# Editing a minibinder against a SnoaL-like protein

The target, a SnoaL-like domain-containing protein from Actinomycetes: MDSAKITQLVHHRAAAVSAKDAAAIVASNGPTIVEYNLAPPLRQPSAGRDPVPLEKWLATFEGPMSMQVTDLEVTVDGEVAFTTSLNCLTATPAGSTESFSLWFRATLGLRKTSGEWQVVHSHESVPFDMDGTFQASINLHP

The starting minibinder: SMSQRLLIFIFFLLYYYFFYIADDDDDDDETEEFIDSTESYLSTDGGFSDEEVELFRKHMEDVLN

Predicted structure:
Amino acid sequence: MDSAKITQLVHHRAAAVSAKDAAAIVASNGPTIVEYNLAPPLRQPSAGRDPVPLEKWLATFEGPMSMQVTDLEVTVDGEVAFTTSLNCLTATPAGSTESFSLWFRATLGLRKTSGEWQVVHSHESVPFDMDGTFQASINLHP
Amino acid sequence: SMSQRLLIFIFFLLYYYFFYIADDDDDDDETEEFIDSTESYLSTDGGFSDEEVELFRKHMEDVLN
Repeated sequence: MDSAKITQLVHHRAAAVSAKDAAAIVASNGPTIVEYNLAPPLRQPSAGRDPVPLEKWLATFEGPMSMQVTDLEVTVDGEVAFTTSLNCLTATPAGSTESFSLWFRATLGLRKTSGEWQVVHSHESVPFDMDGTFQASINLHP
Repeated sequence: SMSQRLLIFIFFLLYYYFFYIADDDDDDDETEEFIDSTESYLSTDGGFSDEEVELFRKHMEDVLN
């Protein structure tokens, strides 16, 4: 029951990214959220459920956007849960016919508040190359 | 044509810009300084080719201005 609801939440968020629907993406956030994103800074300042910065950002892309969620595992204990997955983001900047794909690891932390599961933590990462350069490993594939 | 590396950079740079830099009372000088400083980094320390740096500048001006 809870595991299935959380699975649905995760896929709904990914579908909202693909639809470029900022309000739908943030709708499952708690009133605050701790975000460790792929880009600086070390911790994202929380916008909570305010969709406006995300709306502005999504407007800079055109053409297909997708967030693919694979290898999803859900762990639930009482009113706390976390998920792990390997996600692929595909996007095309506005004014370009060229797209990129990026695989990364994703972890969500969730709390059940007033009967509803809410995302209170998001952590995204890629490894770095072990070839002496220590550059982000942007070409990995599951 | 933009490399995958440049496309990913622009994608996340714009995320940082809209969550950290931009607000409703930004002026054009602050946006231009952001673009200028990032371009300088790309051409010196970022390891991007001259062609990639020019594509970056054009894209950012189209998107942010």

The target site includes a helical face around Trp57, strand residues around Phe100, and loops carrying Asn37 to Pro45, Pro93 to Ser99, Ile138 and Asn139. The binder lays its first helix across them, with a little of its third helix alongside.

Every structure and binding outcome here is a computed prediction, and none comes from an experiment. Each mutant is made from the running best and replaces it only if predicted to improve on it. Edited residues are the binder's, and the partners they touch are the target's.

## The middle of the first helix and the N-terminus

The first mutant changes phenylalanine 11 to tyrosine and leucine 14 to asparagine. Phe11 lies against Trp57, Phe61, Leu89, Ala91 and Phe100, and Leu14 against Thr60. Of the two designs, neither is predicted to be the better binder. Tyr11 keeps most of its pocket, losing Ala91, and Asn14 hydrogen-bonds to Thr60, so both seem to be workable substitutes.

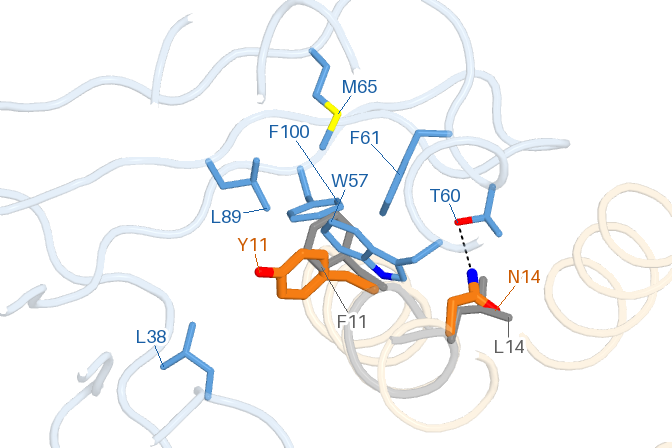
Phenylalanine 11 to tyrosine and leucine 14 to asparagine near target Trp57, Thr60 and Phe100, with old side chains gray, new ones orange and target residues blue. These views use one predicted model apiece and draw its polar contacts as dashes; only those that persist from model to model count as bonds in the text.

Methionine 2, in the N-terminal loop, makes a backbone hydrogen bond to Glu98. If we edit it to asparagine, we see steady predicted binding. Asn2 has no lasting contact, but binder Ser3 now bonds to Glu98, perhaps compensating.

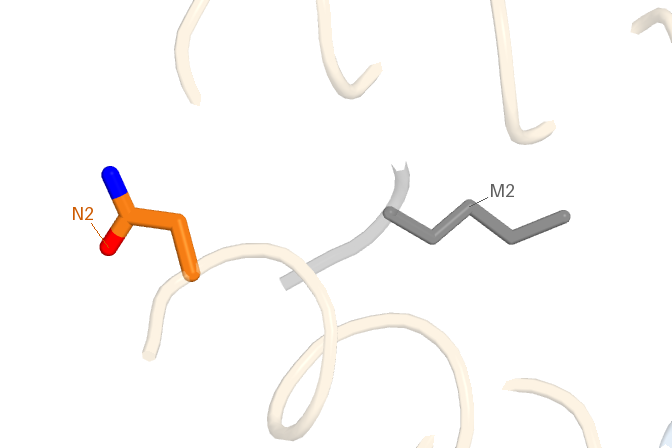
Methionine 2 to asparagine, with the old binder overlaid on the new pose and no target residue near enough to draw.

Next come methionine 2 to alanine and phenylalanine 19 to tyrosine, whose original ring rests on Gln44, Pro53 and Leu54. Predicted affinity is neither gained nor lost. Ala2 keeps the Glu98 bond, which needs only backbone, and Tyr19 gives up Leu54 at no evident cost.

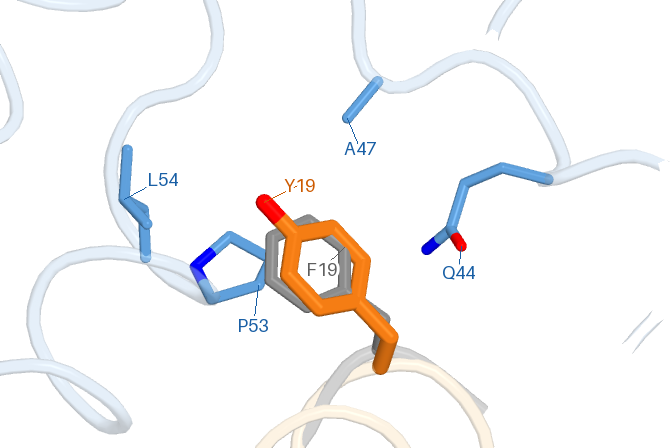
Phenylalanine 19 to tyrosine beside target Gln44, Pro53 and Leu54.

Edited by methionine 2 to glutamate, at the same Glu98 contact, the binder is expected to bind about as strongly. Glu2 keeps the backbone bond and adds a hydrogen bond to Ser96, but puts like charges close together. Side-chain identity appears to matter little here.

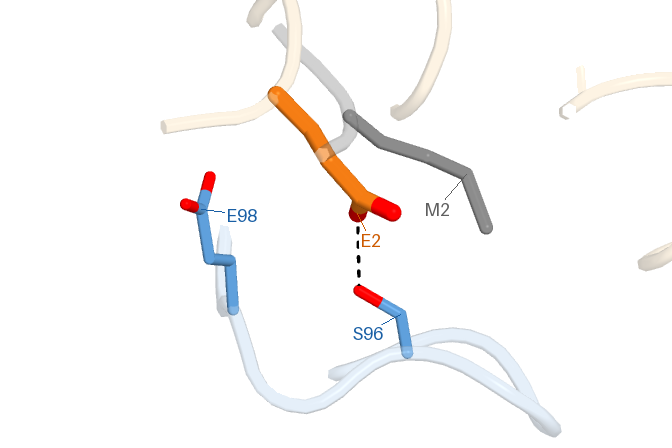
Methionine 2 to glutamate beside target Ser96 and Glu98.

## Around Phe100 and Ile138

Glutamine 4, early in the first helix, hydrogen-bonds to the backbone of Ser101. Against the running best, glutamine 4 to lysine is predicted to make a better binder, and it is carried forward. Lys4 bonds to the backbones of Ser101 and Ile138 and to Asn139, and also leans on Ile138. Its length probably lets the amine bridge strand and loop.

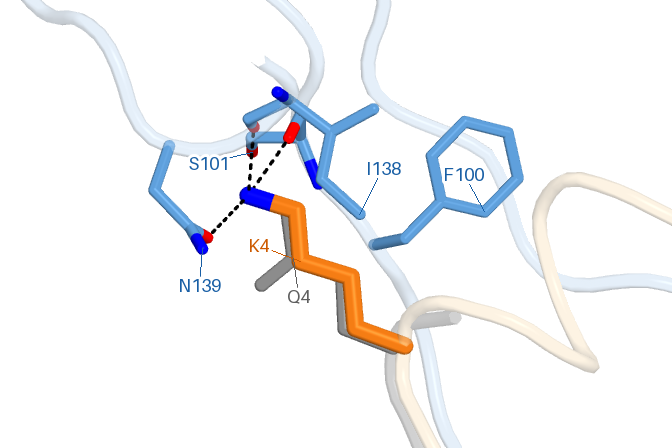
Glutamine 4 to lysine among target Ser101, Ile138 and Asn139.

The next mutant combines isoleucine 8 to tyrosine with phenylalanine 18 to arginine. Ile8 sits on Phe100 and Ile138, while Phe18 covers Lys56, Trp57 and Thr60. In simulations, this mutant is predicted to bind far less favorably. Its placement is too uncertain to read contacts from. Tyrosine might crowd its site, or arginine might repel Lys56, but the effects cannot be separated.

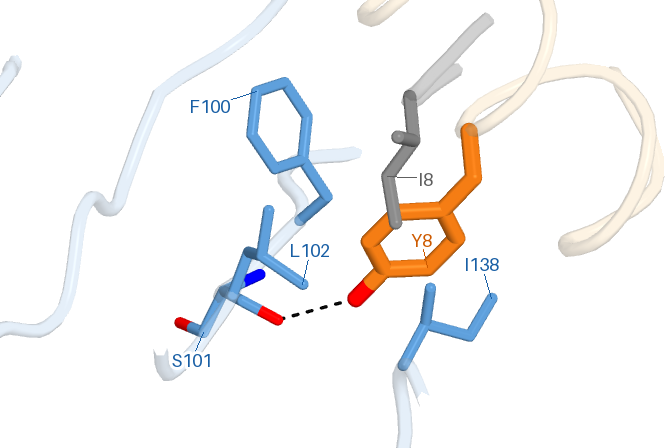
Isoleucine 8 to tyrosine near target Phe100, Leu102 and Ile138.

Lysine 4 to isoleucine replaces the residue bonded to Ser101, Ile138 and Asn139. Of the two designs, the running best is the better predicted binder. Ile4 only rests on Phe100, which suggests that nonpolar contact cannot replace those hydrogen bonds.

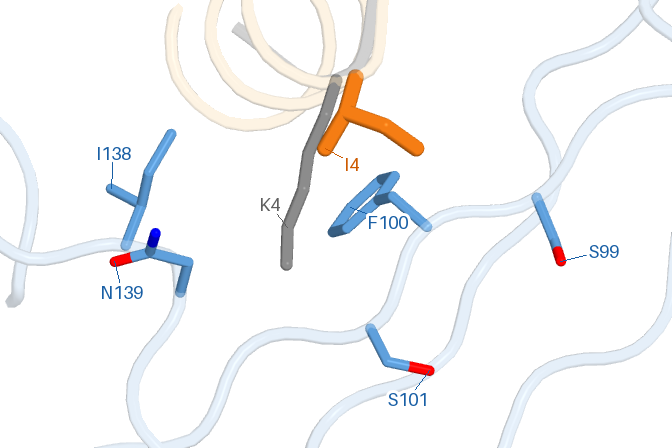
Lysine 4 to isoleucine near target Phe100, Ser101 and Asn139.

## Along the first helix to the proline-rich loop

Ile8 touches Phe100 and Ile138, and Tyr20 lies on Pro41 and Pro45 while bonding to Gln44. If we introduce isoleucine 8 to threonine and tyrosine 20 to serine, modelled binding holds steady. Thr8 retains Ile138, and Ser20 only grazes the loop. The ring at 20 seems dispensable, although added contacts from binder Leu14 and Tyr15 may offset the losses.

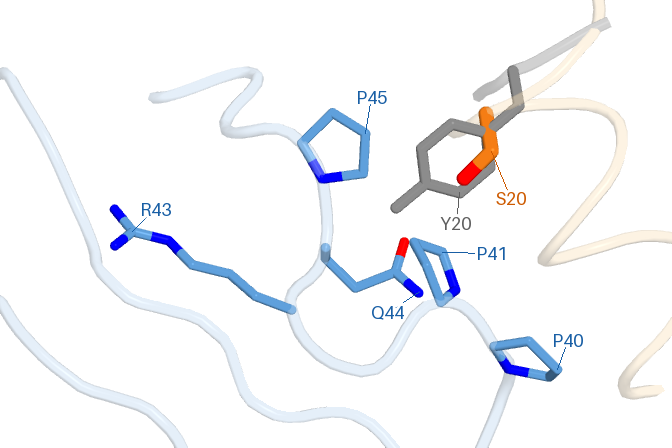
Tyrosine 20 to serine beside target Pro41, Gln44 and Pro45.

Tyrosine 15 to glutamate is paired with tyrosine 20 to asparagine. In the running best, Tyr15 lies against Gln44 and Trp57, and Tyr20 against the proline-rich loop. As a result of these edits, predicted affinity is gained, and both are kept. Glu15 hydrogen-bonds to Asn37 while staying on Trp57, and Asn20 touches Pro45. The carboxylate plausibly suits this polar spot, though neither edit is tested alone here.

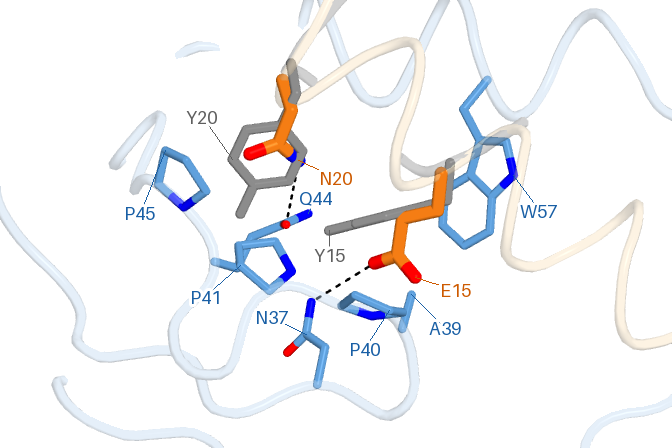
Tyrosine 15 to glutamate and tyrosine 20 to asparagine near target Asn37, Pro45 and Trp57.

## The Pro93 loop and the other helices

Leu7 touches Pro93, Glu98, Ser99 and Phe100. His59, in the third helix, lies on Pro93 and Ala94 and bonds to the latter's backbone. Edited by leucine 7 to methionine and histidine 59 to phenylalanine, the binder is predicted to bind more strongly, and both edits stay. Each keeps its neighbors, though Phe59 lacks the hydrogen bond. The contacts do not explain the gain, but a closer nonpolar fit is possible.

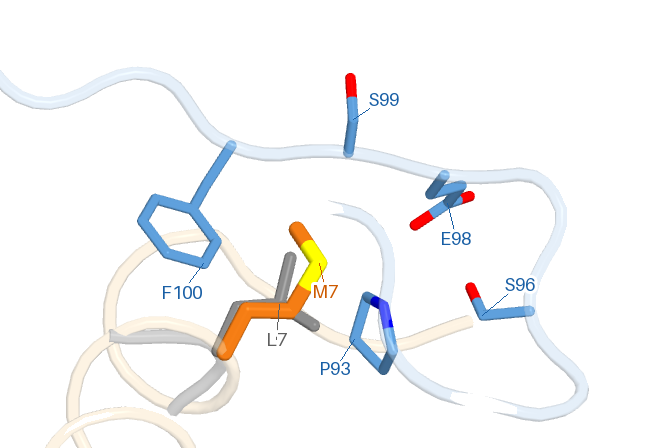
Leucine 7 to methionine beside target Pro93, Glu98 and Phe100.

Glutamate 39 to methionine and leucine 55 to glutamine alter second- and third-helix residues with no stable target contact. These edits are predicted to leave binding essentially unchanged. The new residues also stay clear of the target, which is the likely reason.

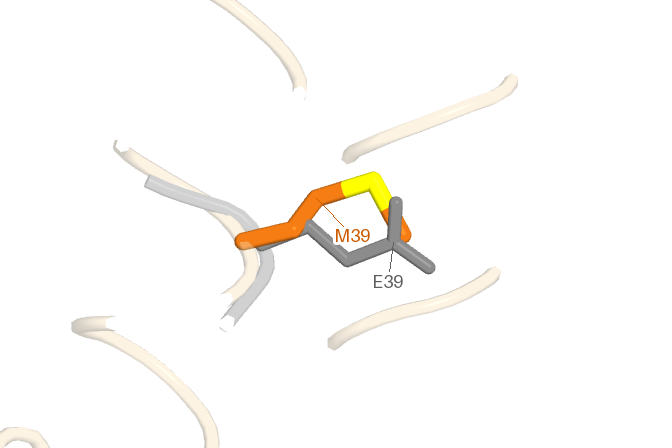
Glutamate 39 to methionine, with no target residue near enough to draw.

## Between Leu38, Trp57 and Phe100

Phenylalanine 12 to valine comes with leucine 14 to phenylalanine. Phe12 reaches Leu38, Ala39 and Leu102, and Leu14 now touches Thr60 and Phe61. In simulations of the complex, the mutant is predicted to bind less favorably than the running best. Val12 reaches only Ala39, Phe14 only Thr60, and binder Glu15 sits near the target's like-charged Glu124. Valine may be too short, though either edit could be responsible.

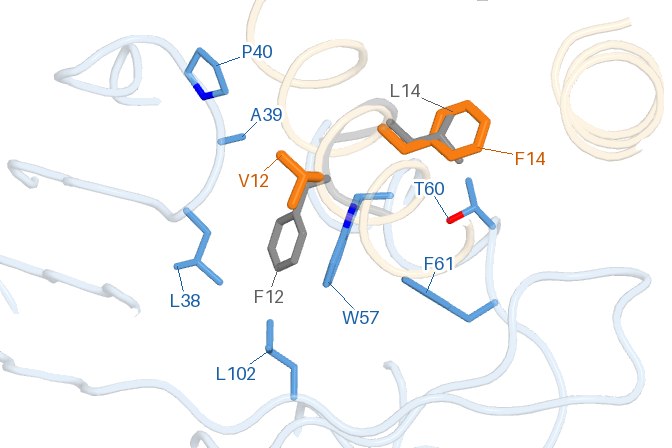
Phenylalanine 12 to valine and leucine 14 to phenylalanine near target Leu38, Ala39 and Thr60.

Lysine 4 to methionine and phenylalanine 11 to histidine alter the bridge from Ser101 to Asn139 and the pocket beside Trp57. Of the two designs, the running best is predicted to bind better. Met4 merely brushes Phe100 and Ser101. His11 gains Pro93 but loses packing against Trp57, Leu89 and Ala91, and binder Asp24 loses its salt bridge to Lys56. Missing hydrogen bonds and a polar ring in a greasy pocket could both contribute.

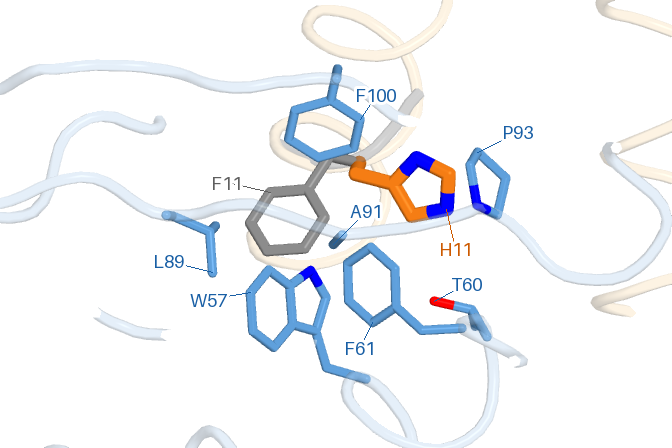
Phenylalanine 11 to histidine among target Trp57, Phe61, Pro93 and Phe100.

If we introduce lysine 4 to threonine and isoleucine 8 to valine, at residues that both touch Ile138, we see much looser predicted binding. Val8 keeps Phe100 and Ile138, whereas Thr4 hardly reaches Phe100. The lost lysine bonds are the likelier cause, although the size of the drop is unexplained.

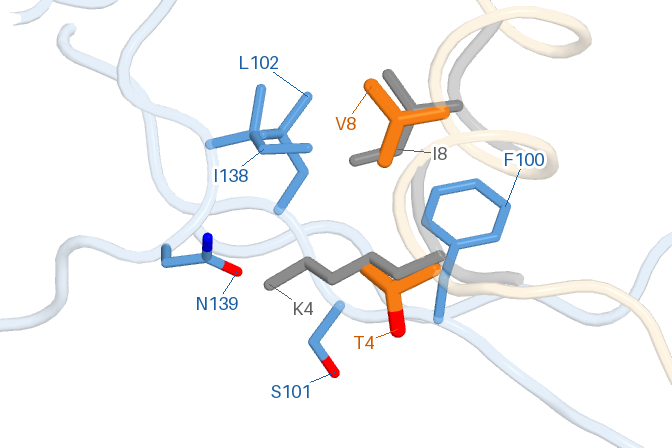
Lysine 4 to threonine and isoleucine 8 to valine near target Phe100, Ile138 and Asn139.

Glu15 now hydrogen-bonds to Asn37 and Gln44 and touches Ala39 and Trp57. As a result of glutamate 15 to methionine, predicted affinity is lost. Met15 keeps only Trp57. This single edit supports the idea that the target's amides want a hydrogen-bonding partner.

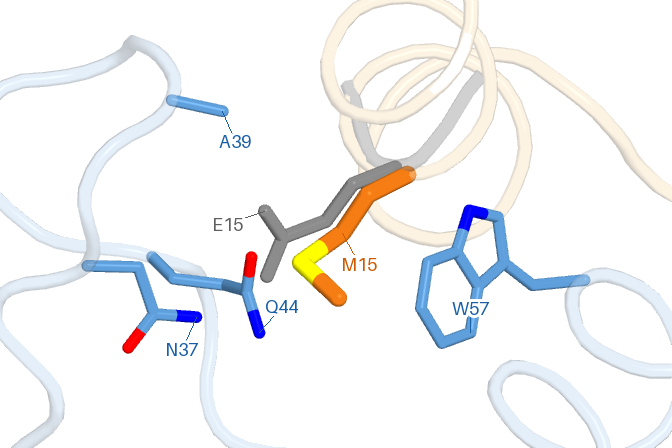
Glutamate 15 to methionine near target Asn37, Gln44 and Trp57.

Phe11 occupies the pocket between Trp57 and Phe100, and Phe12 spans Leu38, Ala39 and Leu102. Edited by phenylalanine 11 to methionine and phenylalanine 12 to leucine, the binder is expected to bind more strongly, and this becomes the running best. Met11 retains Trp57, Phe61 and Phe100, while Leu12, unlike valine, still reaches Leu38. Contacts shrink, so they do not explain the gain. Less bulky nonpolar side chains may simply seat the helix better.

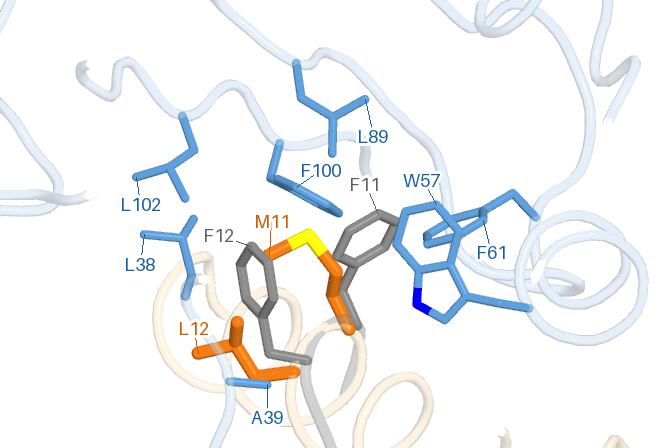
Phenylalanine 11 to methionine and phenylalanine 12 to leucine among target Leu38, Trp57, Phe61 and Phe100.

## The tip of the binder beside Glu98

Serine 1 rests on Glu98. Against the running best, serine 1 to glycine is predicted to leave binding about the same, so serine stays. Gly1 makes no persistent contact, suggesting that this end contributes little.

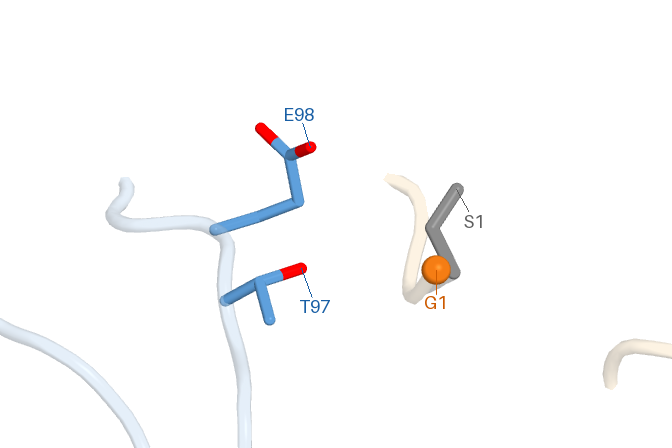
Serine 1 to glycine near target Thr97 and Glu98.

## What the target wants

The best design carries Lys4, Met7, Met11, Leu12, Glu15, Asn20 and Phe59. It is predicted to bind far better than the start, with a confidently modelled interface.

Its sequence: SMSKRLMIFIMLLLEYYFFNIADDDDDDDETEEFIDSTESYLSTDGGFSDEEVELFRKFMEDVLN

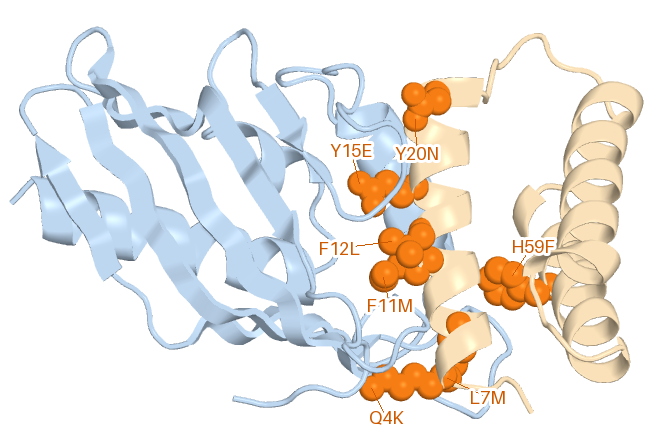
The final complex, with the target pale blue, the binder pale orange and side chains that differ from the start as orange spheres.

The predictions favor a largely nonpolar helix face with specific polar anchors. Binder position 4 wants lysine, reaching target Ser101, Ile138 and Asn139, and position 15 wants glutamate for Asn37 and Gln44. These have the clearest support from single edits.

Among the other binder positions, the favored design puts methionine at 7 and 11 against target Phe100, isoleucine at 8 against Ile138, leucine at 12 against Leu38, and phenylalanine at 59 against Pro93, although that evidence comes from paired edits. Binder Phe18 stays on Trp57, Phe19 on Pro53 and Tyr16 on Pro40 and Pro41, while Asp24 pairs with Lys56. Positions 1, 2, 20, 39 and 55 look tolerant.

The predictions argue against replacing either polar anchor with a nonpolar side chain. They also counsel caution with threonine at 4, tyrosine or valine at 8, histidine at 11, valine at 12, phenylalanine at 14 and arginine at 18, each seen only in a paired mutant with weaker predicted binding.